Client: The target is a MEDS domain-containing protein from an unclassified Candidatus Omnitrophota organism: MSSLVSNKHTALFYESEEEYLDIVIPFLKSGLENNEFVLWALPEFMKAEDANGYLLKSFENPVYSINNEQILIQDYKTTYIKEGTFFSRGMIDSWEELENKVLEKGFNGICAVGDGSWALEAYWMNFLMYESEINSIIEDHKMRAICTYYKKNMELRIICDIGKNHQETFVKQNGDWNRLSPGDFQW

The starting design is this 63-residue minibinder: MSLRDELEDYGDKIFEARARGDKAEARRYLSELKERIATEDPSDDPALAARVAVVQRFAEEDG

Backbone model:
């Protein structure tokens, strides 16, 4: 299944592992195929070995497949939490440092998936500032990302905040994926 | 201290107050932050403007 993603800063609302993988796997596969460095920051429910298995299965022939220097699969804490906290300006610096390194190694840029569900309570203001800043600068970088959010029991206000701060948003409604724009989240 | 650093510091204070369950203290910090940005014009700095817009949105929640 080819990727539905057409923008550089995309939000995904999901309510199941199946929904998550439907969007994320084709996107990461496209990153590997396009000579991008792939970073996959896993949601809490997913183990790295299972994630690797899902991605390998998508190629149907694992012998081709994955240059271990082209991909990093890790839990969200390894990506976002430094010294026990989320440090939003440091996170942007870290993405810029990674961008420089991957371009120096001959990759075309970064293809990233990062689950943000962990931030929806204690870290939300600083995380939303981080997401909003990323949205404003990502066109000037060799990066494209899906930011994923577990939608079950999410307040409408938070859904709107996420949607307003991404270039496109995917949500499954009545069995079909819907692509929404920031304007669909206006009050 | 730059405005960008102040915004993050206030966010940390609000996080800590909420973690303690101190809703009144969290509201006080947000009100202080709203006053801090009231006269700022970040239009020359899109990254800073994005952070300021988030603060304004949280301030509207308490109104």
């Amino acid at each position: 299944m080819s990727s539905l993603v057409s923008n550089k800063h995309t939000a995904l609302f999901y309510e199941s592992e199946e929904e998550y993988l439907d969007i994320v796997i084709p996107f990461l596969k496209s990153g590997l195929e396009n000579n991008e460095f792939v970073l996959w920051a896993l949601p809490e429910f997913m183990k790295a070995e299972d994630a690797n298995g899902y991605l390998l299965k998508s190629f149907e022939n694992p012998v081709y497949s994955i240059n271990n220097e082209q991909i990093l699969i890790q839990d969200y804490k390894t990506t976002y939490i430094k010294e026990g906290t989320f440090f939003s300006r440091g996170m942007i610096d870290s993405w810029e440092e990674l961008e420089n390194k991957v371009l120096e190694k001959g990759f075309n840029g970064i293809c990233a998936v990062g689950d943000g569900s962990w931030a929806l309570e204690a870290y939300w203001m600083n995380f939303l500032m981080y997401e909003s800043e990323i949205n404003s600068i990502i066109e000037d970088h060799k990066m494209r990302a899906i930011c994923t959010y577990y939608k079950k029991n999410m307040e409408l206000r938070i859904i709107c905040d996420i949607g307003k701060n991404h270039q496109e948003t995917f949500v499954k409604q009545n069995g079909d994926w819907n692509r929404l724009s920031p304007g669909d989240f206006q009050w | 201290m730059s405005l960008r650093d102040e915004l993050e510091d206030y966010g940390d204070k609000i996080f800590e107050a909420r973690a303690r369950g101190d809703k009144a203290e969290a509201r006080r910090y947000l009100s202080e932050l709203k006053e801090r940005i009231a006269t700022e014009d970040p239009s020359d700095d899109p990254a800073l403007a994005a952070r300021v817009a988030v603060v304004q949105r949280f301030a509207e929640e308490d109104g």

Consultant: Every structure and binding effect here is predicted by computation, not measured in a laboratory.

Client: Would I14V be considered an affinity-maturing mutation?

Consultant: Yes, it is predicted to mature affinity. Ile14, in the binder's first helix, rests against the target's Met125, while the shorter valine makes no lasting contact. The binder's Glu8 gains a backbone hydrogen bond to the target's Asn126, and Arg4 replaces it against the target's Arg89. Trimming the side chain may let the helix settle differently. This mutant becomes the baseline.

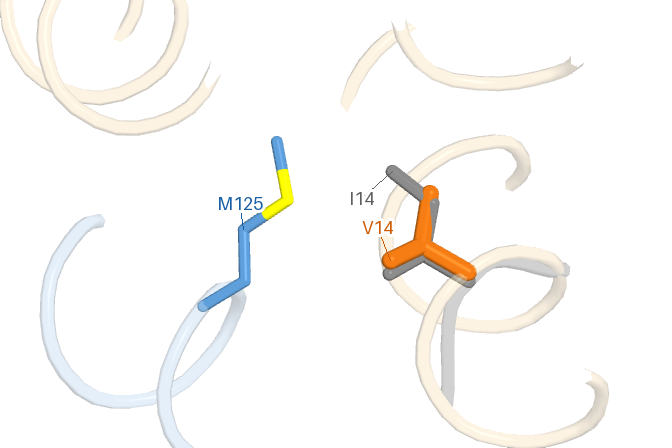
I14V beside the target's Met125, with the old side chain in gray, the new one in orange and target residues in blue. Each close-up shows one of several predicted models, with close polar atoms joined by dashes; a bond that most other predictions lack is treated as absent in the text.

Client: True or false: R57S strengthens binding.

Consultant: False; predicted binding gets much weaker. Arg57, in the binder's third helix, forms a salt bridge with the target's Asp161 and lies against its Arg157 despite their like charges. With serine, no reliable bound arrangement emerges, plausibly because a short, neutral side chain cannot replace that bridge.

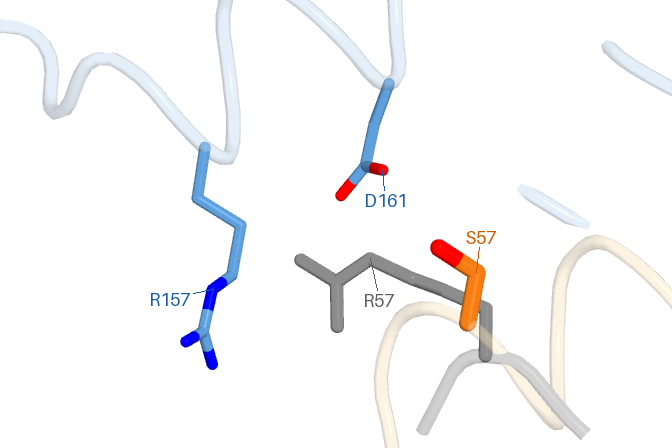
R57S overlaid on the baseline's pose, near the target's Arg157 and Asp161.

Client: Does D12N reduce the binder's affinity?

Consultant: Yes, predicted affinity decreases. Asp12, in the first helix, hydrogen-bonds to the target's Asn126, but so does asparagine. The binder's Leu7 does lose contact with the target's Met129, yet the local contacts leave the decline unexplained. Asp12 stays.

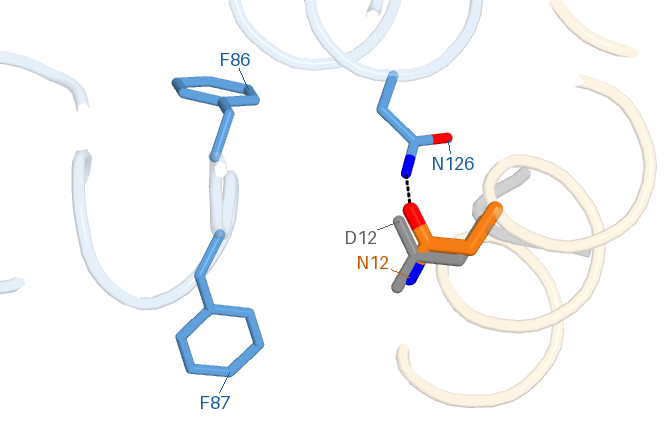
D12N with the target's Phe86, Phe87 and Asn126.

Client: Is E8Q likely to make the binder stickier?

Consultant: No, it is expected to be far less sticky. Glu8, in the first helix, nestles against the target's Phe87 and Ser88 and hydrogen-bonds to both the side chain and backbone of Ser88. Glutamine is nearly the same shape, yet the mutant has no convincing docked position. That suggests the site needs a charged carboxylate to accept those bonds.

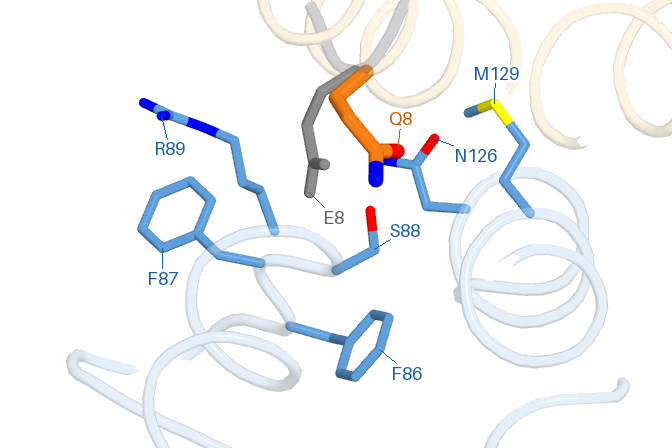
E8Q overlaid on the baseline's pose, with target residues including Phe87, Ser88, Arg89 and Asn126.

Client: Which way does binding move with F15Y?

Consultant: Downward: modelled binding deteriorates. Phe15, in the first helix, touches the target's Ala122. Tyrosine keeps that contact and also reaches the target's Tyr123, so more contact is not automatically better. Its polar hydroxyl may be awkward to accommodate here, and the baseline stands.

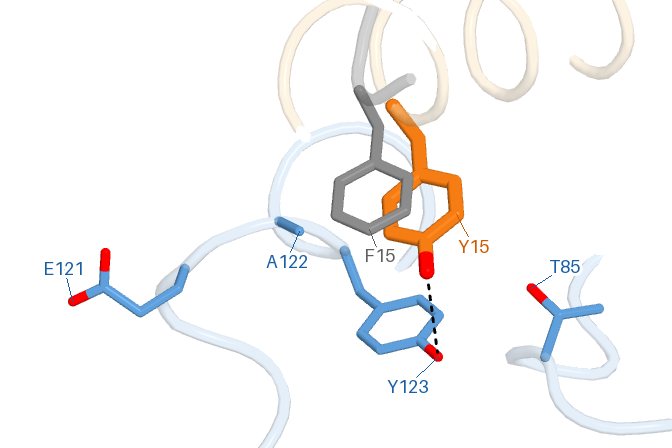
F15Y near the target's Thr85, Glu121, Ala122 and Tyr123.

Client: What is the expected outcome of A59I relative to the baseline?

Consultant: Binding is predicted to improve. Neither alanine nor isoleucine at this third-helix position holds a contact with the target, though the binder's Arg51 now leans on the target's Glu133. The larger hydrophobic side chain might steady the binder's own fold, but the contacts do not establish a cause. A59I joins I14V in the baseline.

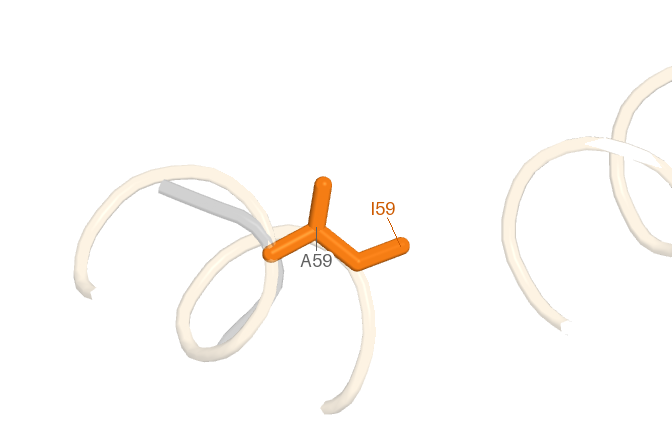
A59I, with no target residue near enough to be drawn.

Client: Would F15M count as affinity maturation?

Consultant: Yes, computed affinity rises. In the current baseline, Phe15 touches the target's Ala122, Trp124 and Met125. Methionine keeps only Met125, while the binder's Val14 now meets that residue too. Farther off, the binder's Arg57 presses against the target's Asp161 and moves away from its like-charged Lys164. A flexible, nonpolar chain may fit here better than either aromatic ring. F15M is carried forward.

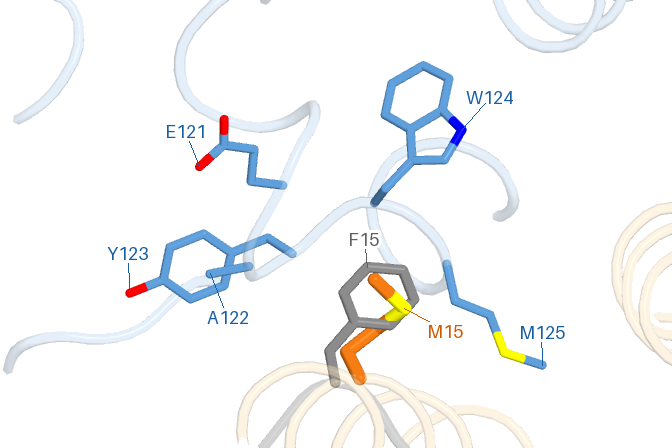
F15M beside the target's stretch from Glu121 to Met125.

Client: True or false: D12Q strengthens binding.

Consultant: False; predicted binding is essentially unchanged. Glutamine gives up Asp12's hydrogen bond to the target's Asn126 and rests on its Tyr123 instead, perhaps an even trade. Neither that bond nor the negative charge appears essential, so charge loss alone is a poor explanation for D12N. The baseline keeps aspartate.

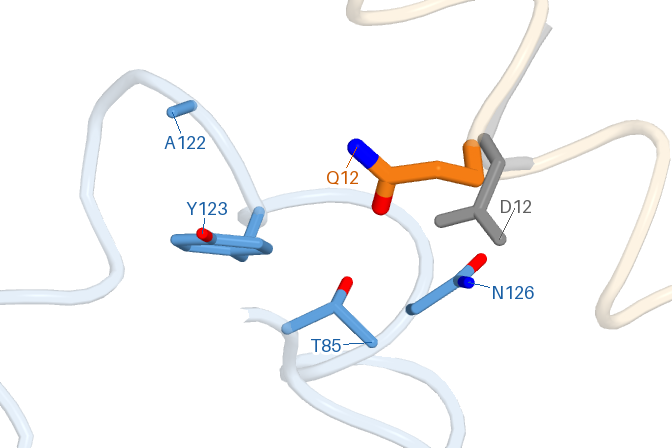
D12Q with the target's Thr85, Ala122, Tyr123 and Asn126.

Client: Does R57I reduce affinity?

Consultant: Yes, modelled affinity drops sharply. Arg57 lies against the target's Arg157 and Asp161, pairing its charge with the latter, and isoleucine leaves the binder without a dependable binding position. Since hydrophobic bulk fares as poorly as serine, arginine's reach and positive charge are probably what matter.

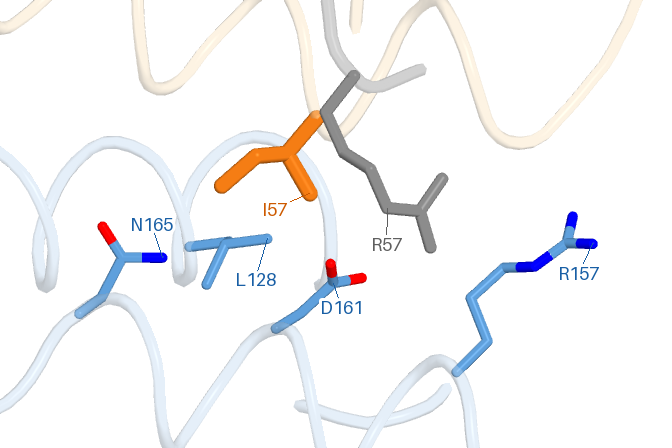
R57I overlaid on the baseline's pose, near the target's Leu128, Arg157, Asp161 and Asn165.

Client: Is E16D likely to make the binder stickier?

Consultant: No, predicted stickiness is about the same. This first-helix position has no persistent target contact with either residue, and shortening the side chain preserves its charge. The mutation is not kept.

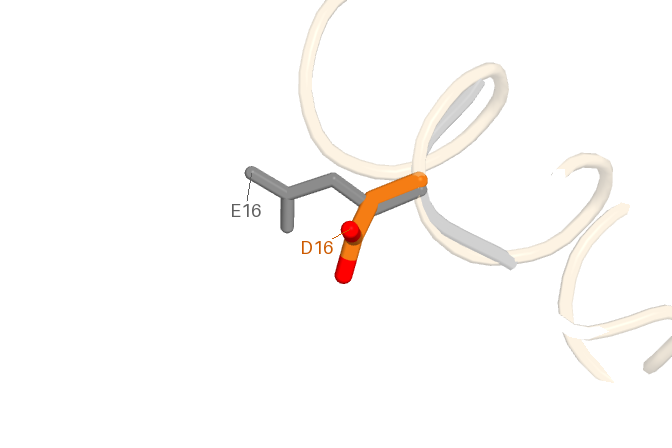
E16D, with no target residue close enough to show.

Client: In which direction does E8S take binding?

Consultant: Steeply downward, by prediction. Glu8 hydrogen-bonds to the target's Ser88 side chain, the backbone at Ser88 and Arg89 and, through its own backbone, Asn126. Serine merely touches Arg89, and the binder shifts. Its Asp12 moves onto the target's Phe87 and Ser88, while its Arg4, Leu7 and Val14 lose their packing against the target's Arg89, Met129 and Met125, respectively. The site seems to draw in another carboxylate, at the cost of the wider fit.

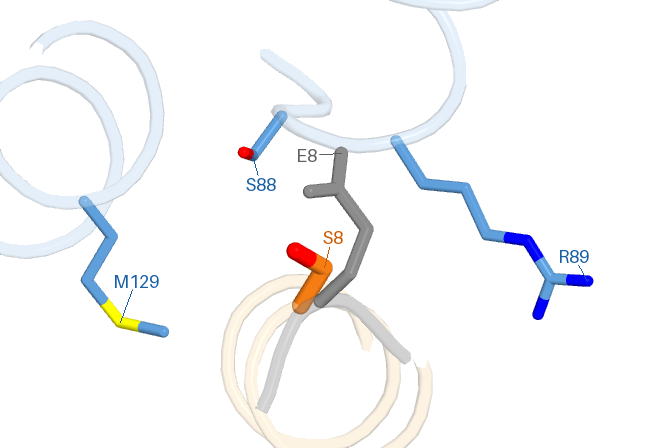
E8S with the old binder overlaid on the new pose, near the target's Ser88, Arg89 and Met129.

Client: How should E60R compare with the baseline?

Consultant: Binding is expected to be comparable. Neither glutamate nor arginine at this third-helix position engages the target steadily, which probably explains why even a charge reversal is tolerated. Glu60 remains.

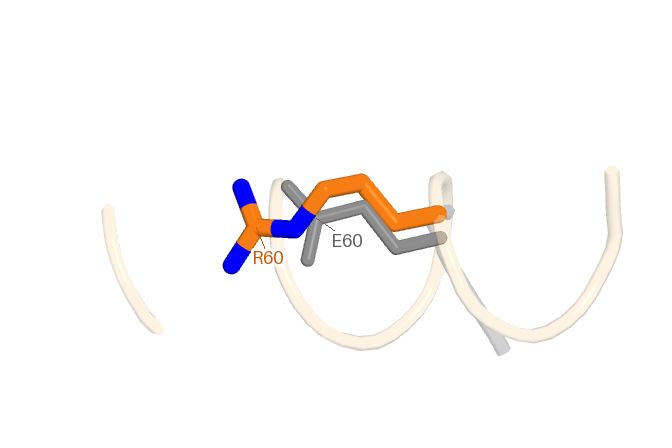
E60R, with no target residue within drawing range.

Client: Would E61M mature affinity?

Consultant: No, computed affinity stays flat. Glu61, toward the end of the third helix, packs against the target's Arg157 and forms a salt bridge with it. Methionine retains only the packing. Meanwhile, the binder's Met15 gains contact with the target's Ala122, and its Arg57 stops resting on Arg157 and nears the target's Lys164. This bridge looks dispensable, but the baseline does not change.

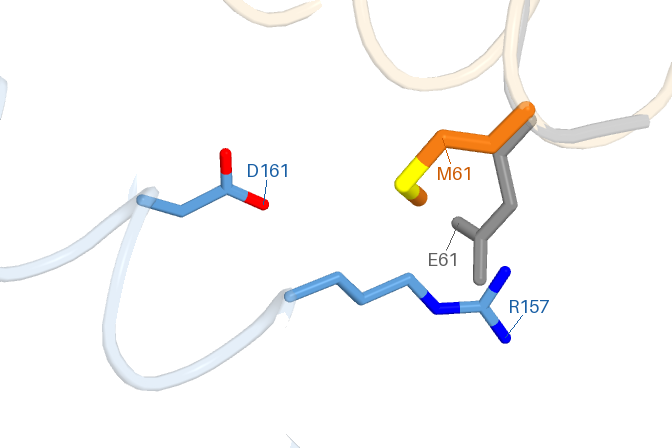
E61M next to the target's Arg157 and Asp161.

Client: True or false: D5I strengthens binding.

Consultant: False; modelled binding holds about level. Asp5, early in the first helix, forms a salt bridge with the target's Arg89, whereas isoleucine simply lies against it. The binder's Glu8 takes over the bridge, its Arg4 no longer has a close like-charge encounter with Arg89, and its Val55 gains contact with the target's Met129. These changes may offset the loss. Asp5 is retained.

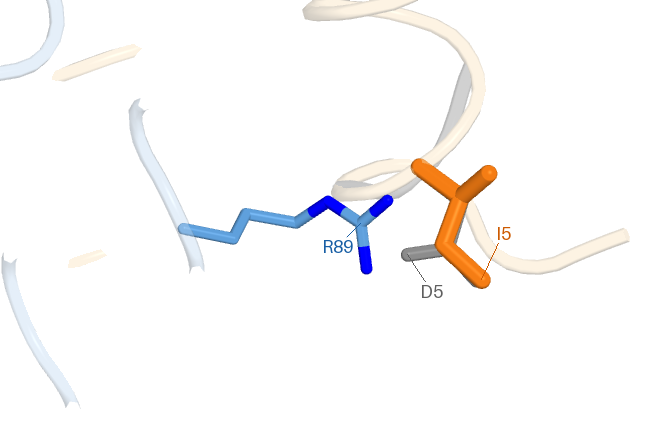
D5I beside the target's Arg89.

Client: Does E8K reduce affinity?

Consultant: Yes, predicted affinity falls a long way. Glu8's hydrogen-bond network around the target's Ser88 gives way to no credible complex at all. Lysine cannot accept those side-chain bonds and would bring positive charge near the target's Arg89. As with glutamine and serine, the missing carboxylate is the likely cause.

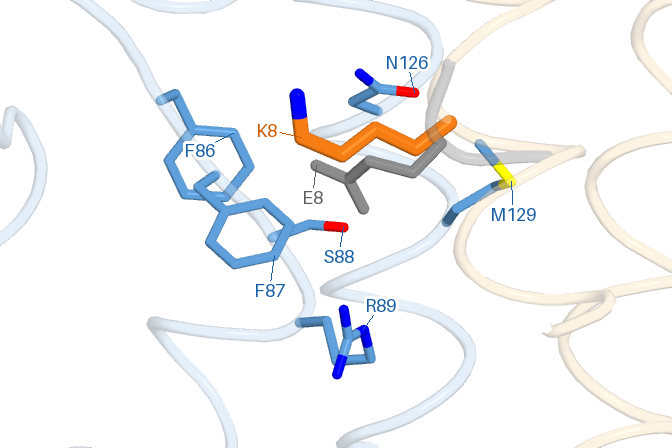
E8K overlaid on the baseline's pose, with target residues including Phe87, Ser88, Arg89 and Asn126.

Client: Is V55M likely to make the binder stickier?

Consultant: No, it is expected to be about as sticky. Val55, in the third helix, sits against the target's Met125, and methionine extends to its Met129 as well. The binder's Glu8, Met15 and Phe58 add packing with the target's Asn126, Ala122 and Leu128, respectively, but its second-helix Leu30 loses Met125. The hydrophobic patch seems to accept either residue with no net gain, so valine stays.

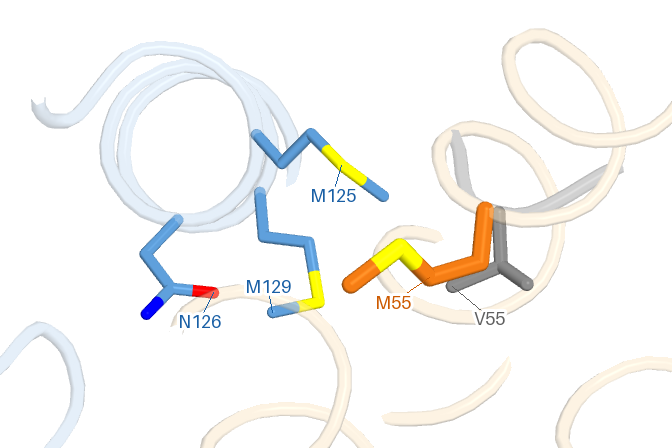
V55M with the target's Met125, Asn126 and Met129.

Client: Which design comes out best overall?

Consultant: The one combining I14V, F15M and A59I, which has a confidently modelled interface and is predicted to bind far better than the start: MSLRDELEDYGDKVMEARARGDKAEARRYLSELKERIATEDPSDDPALAARVAVVQRFIEEDG

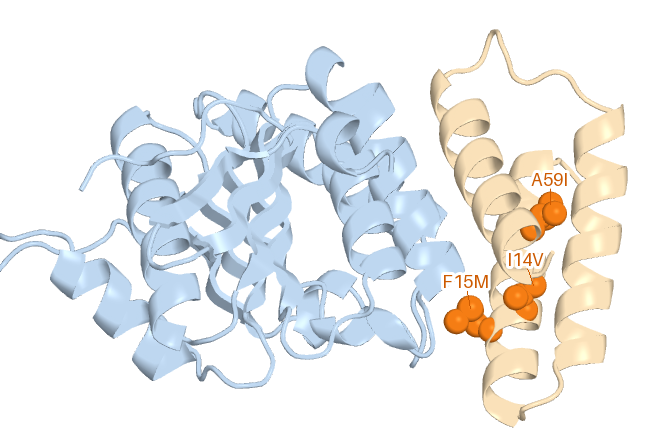
The whole final complex, with the target in pale blue, the binder in pale orange and the side chains changed by I14V, F15M and A59I as orange spheres.

Client: What does this target want from a binder?

Consultant: The predictions favor two charged anchors on the binder: Glu8, hydrogen-bonding around the target's Ser88, and Arg57, paired with its Asp161. Between them, the target's Met125, Leu128 and Met129 are covered by the binder's nonpolar Leu7, Val14, Met15, Leu30, Val54, Val55 and Phe58. The binder's Arg4 and Arg51 also pair with the target's Glu133, though neither is probed by a mutation.

The preferred residues are valine over isoleucine at binder position 14, methionine over an aromatic ring at 15, and isoleucine over alanine at 59, away from the target. Positions 5, 16, 55, 60 and 61 tolerate the mutations tried, and 12 accepts glutamine. The predictions argue against asparagine at 12, tyrosine at 15 and, above all, replacing either anchor.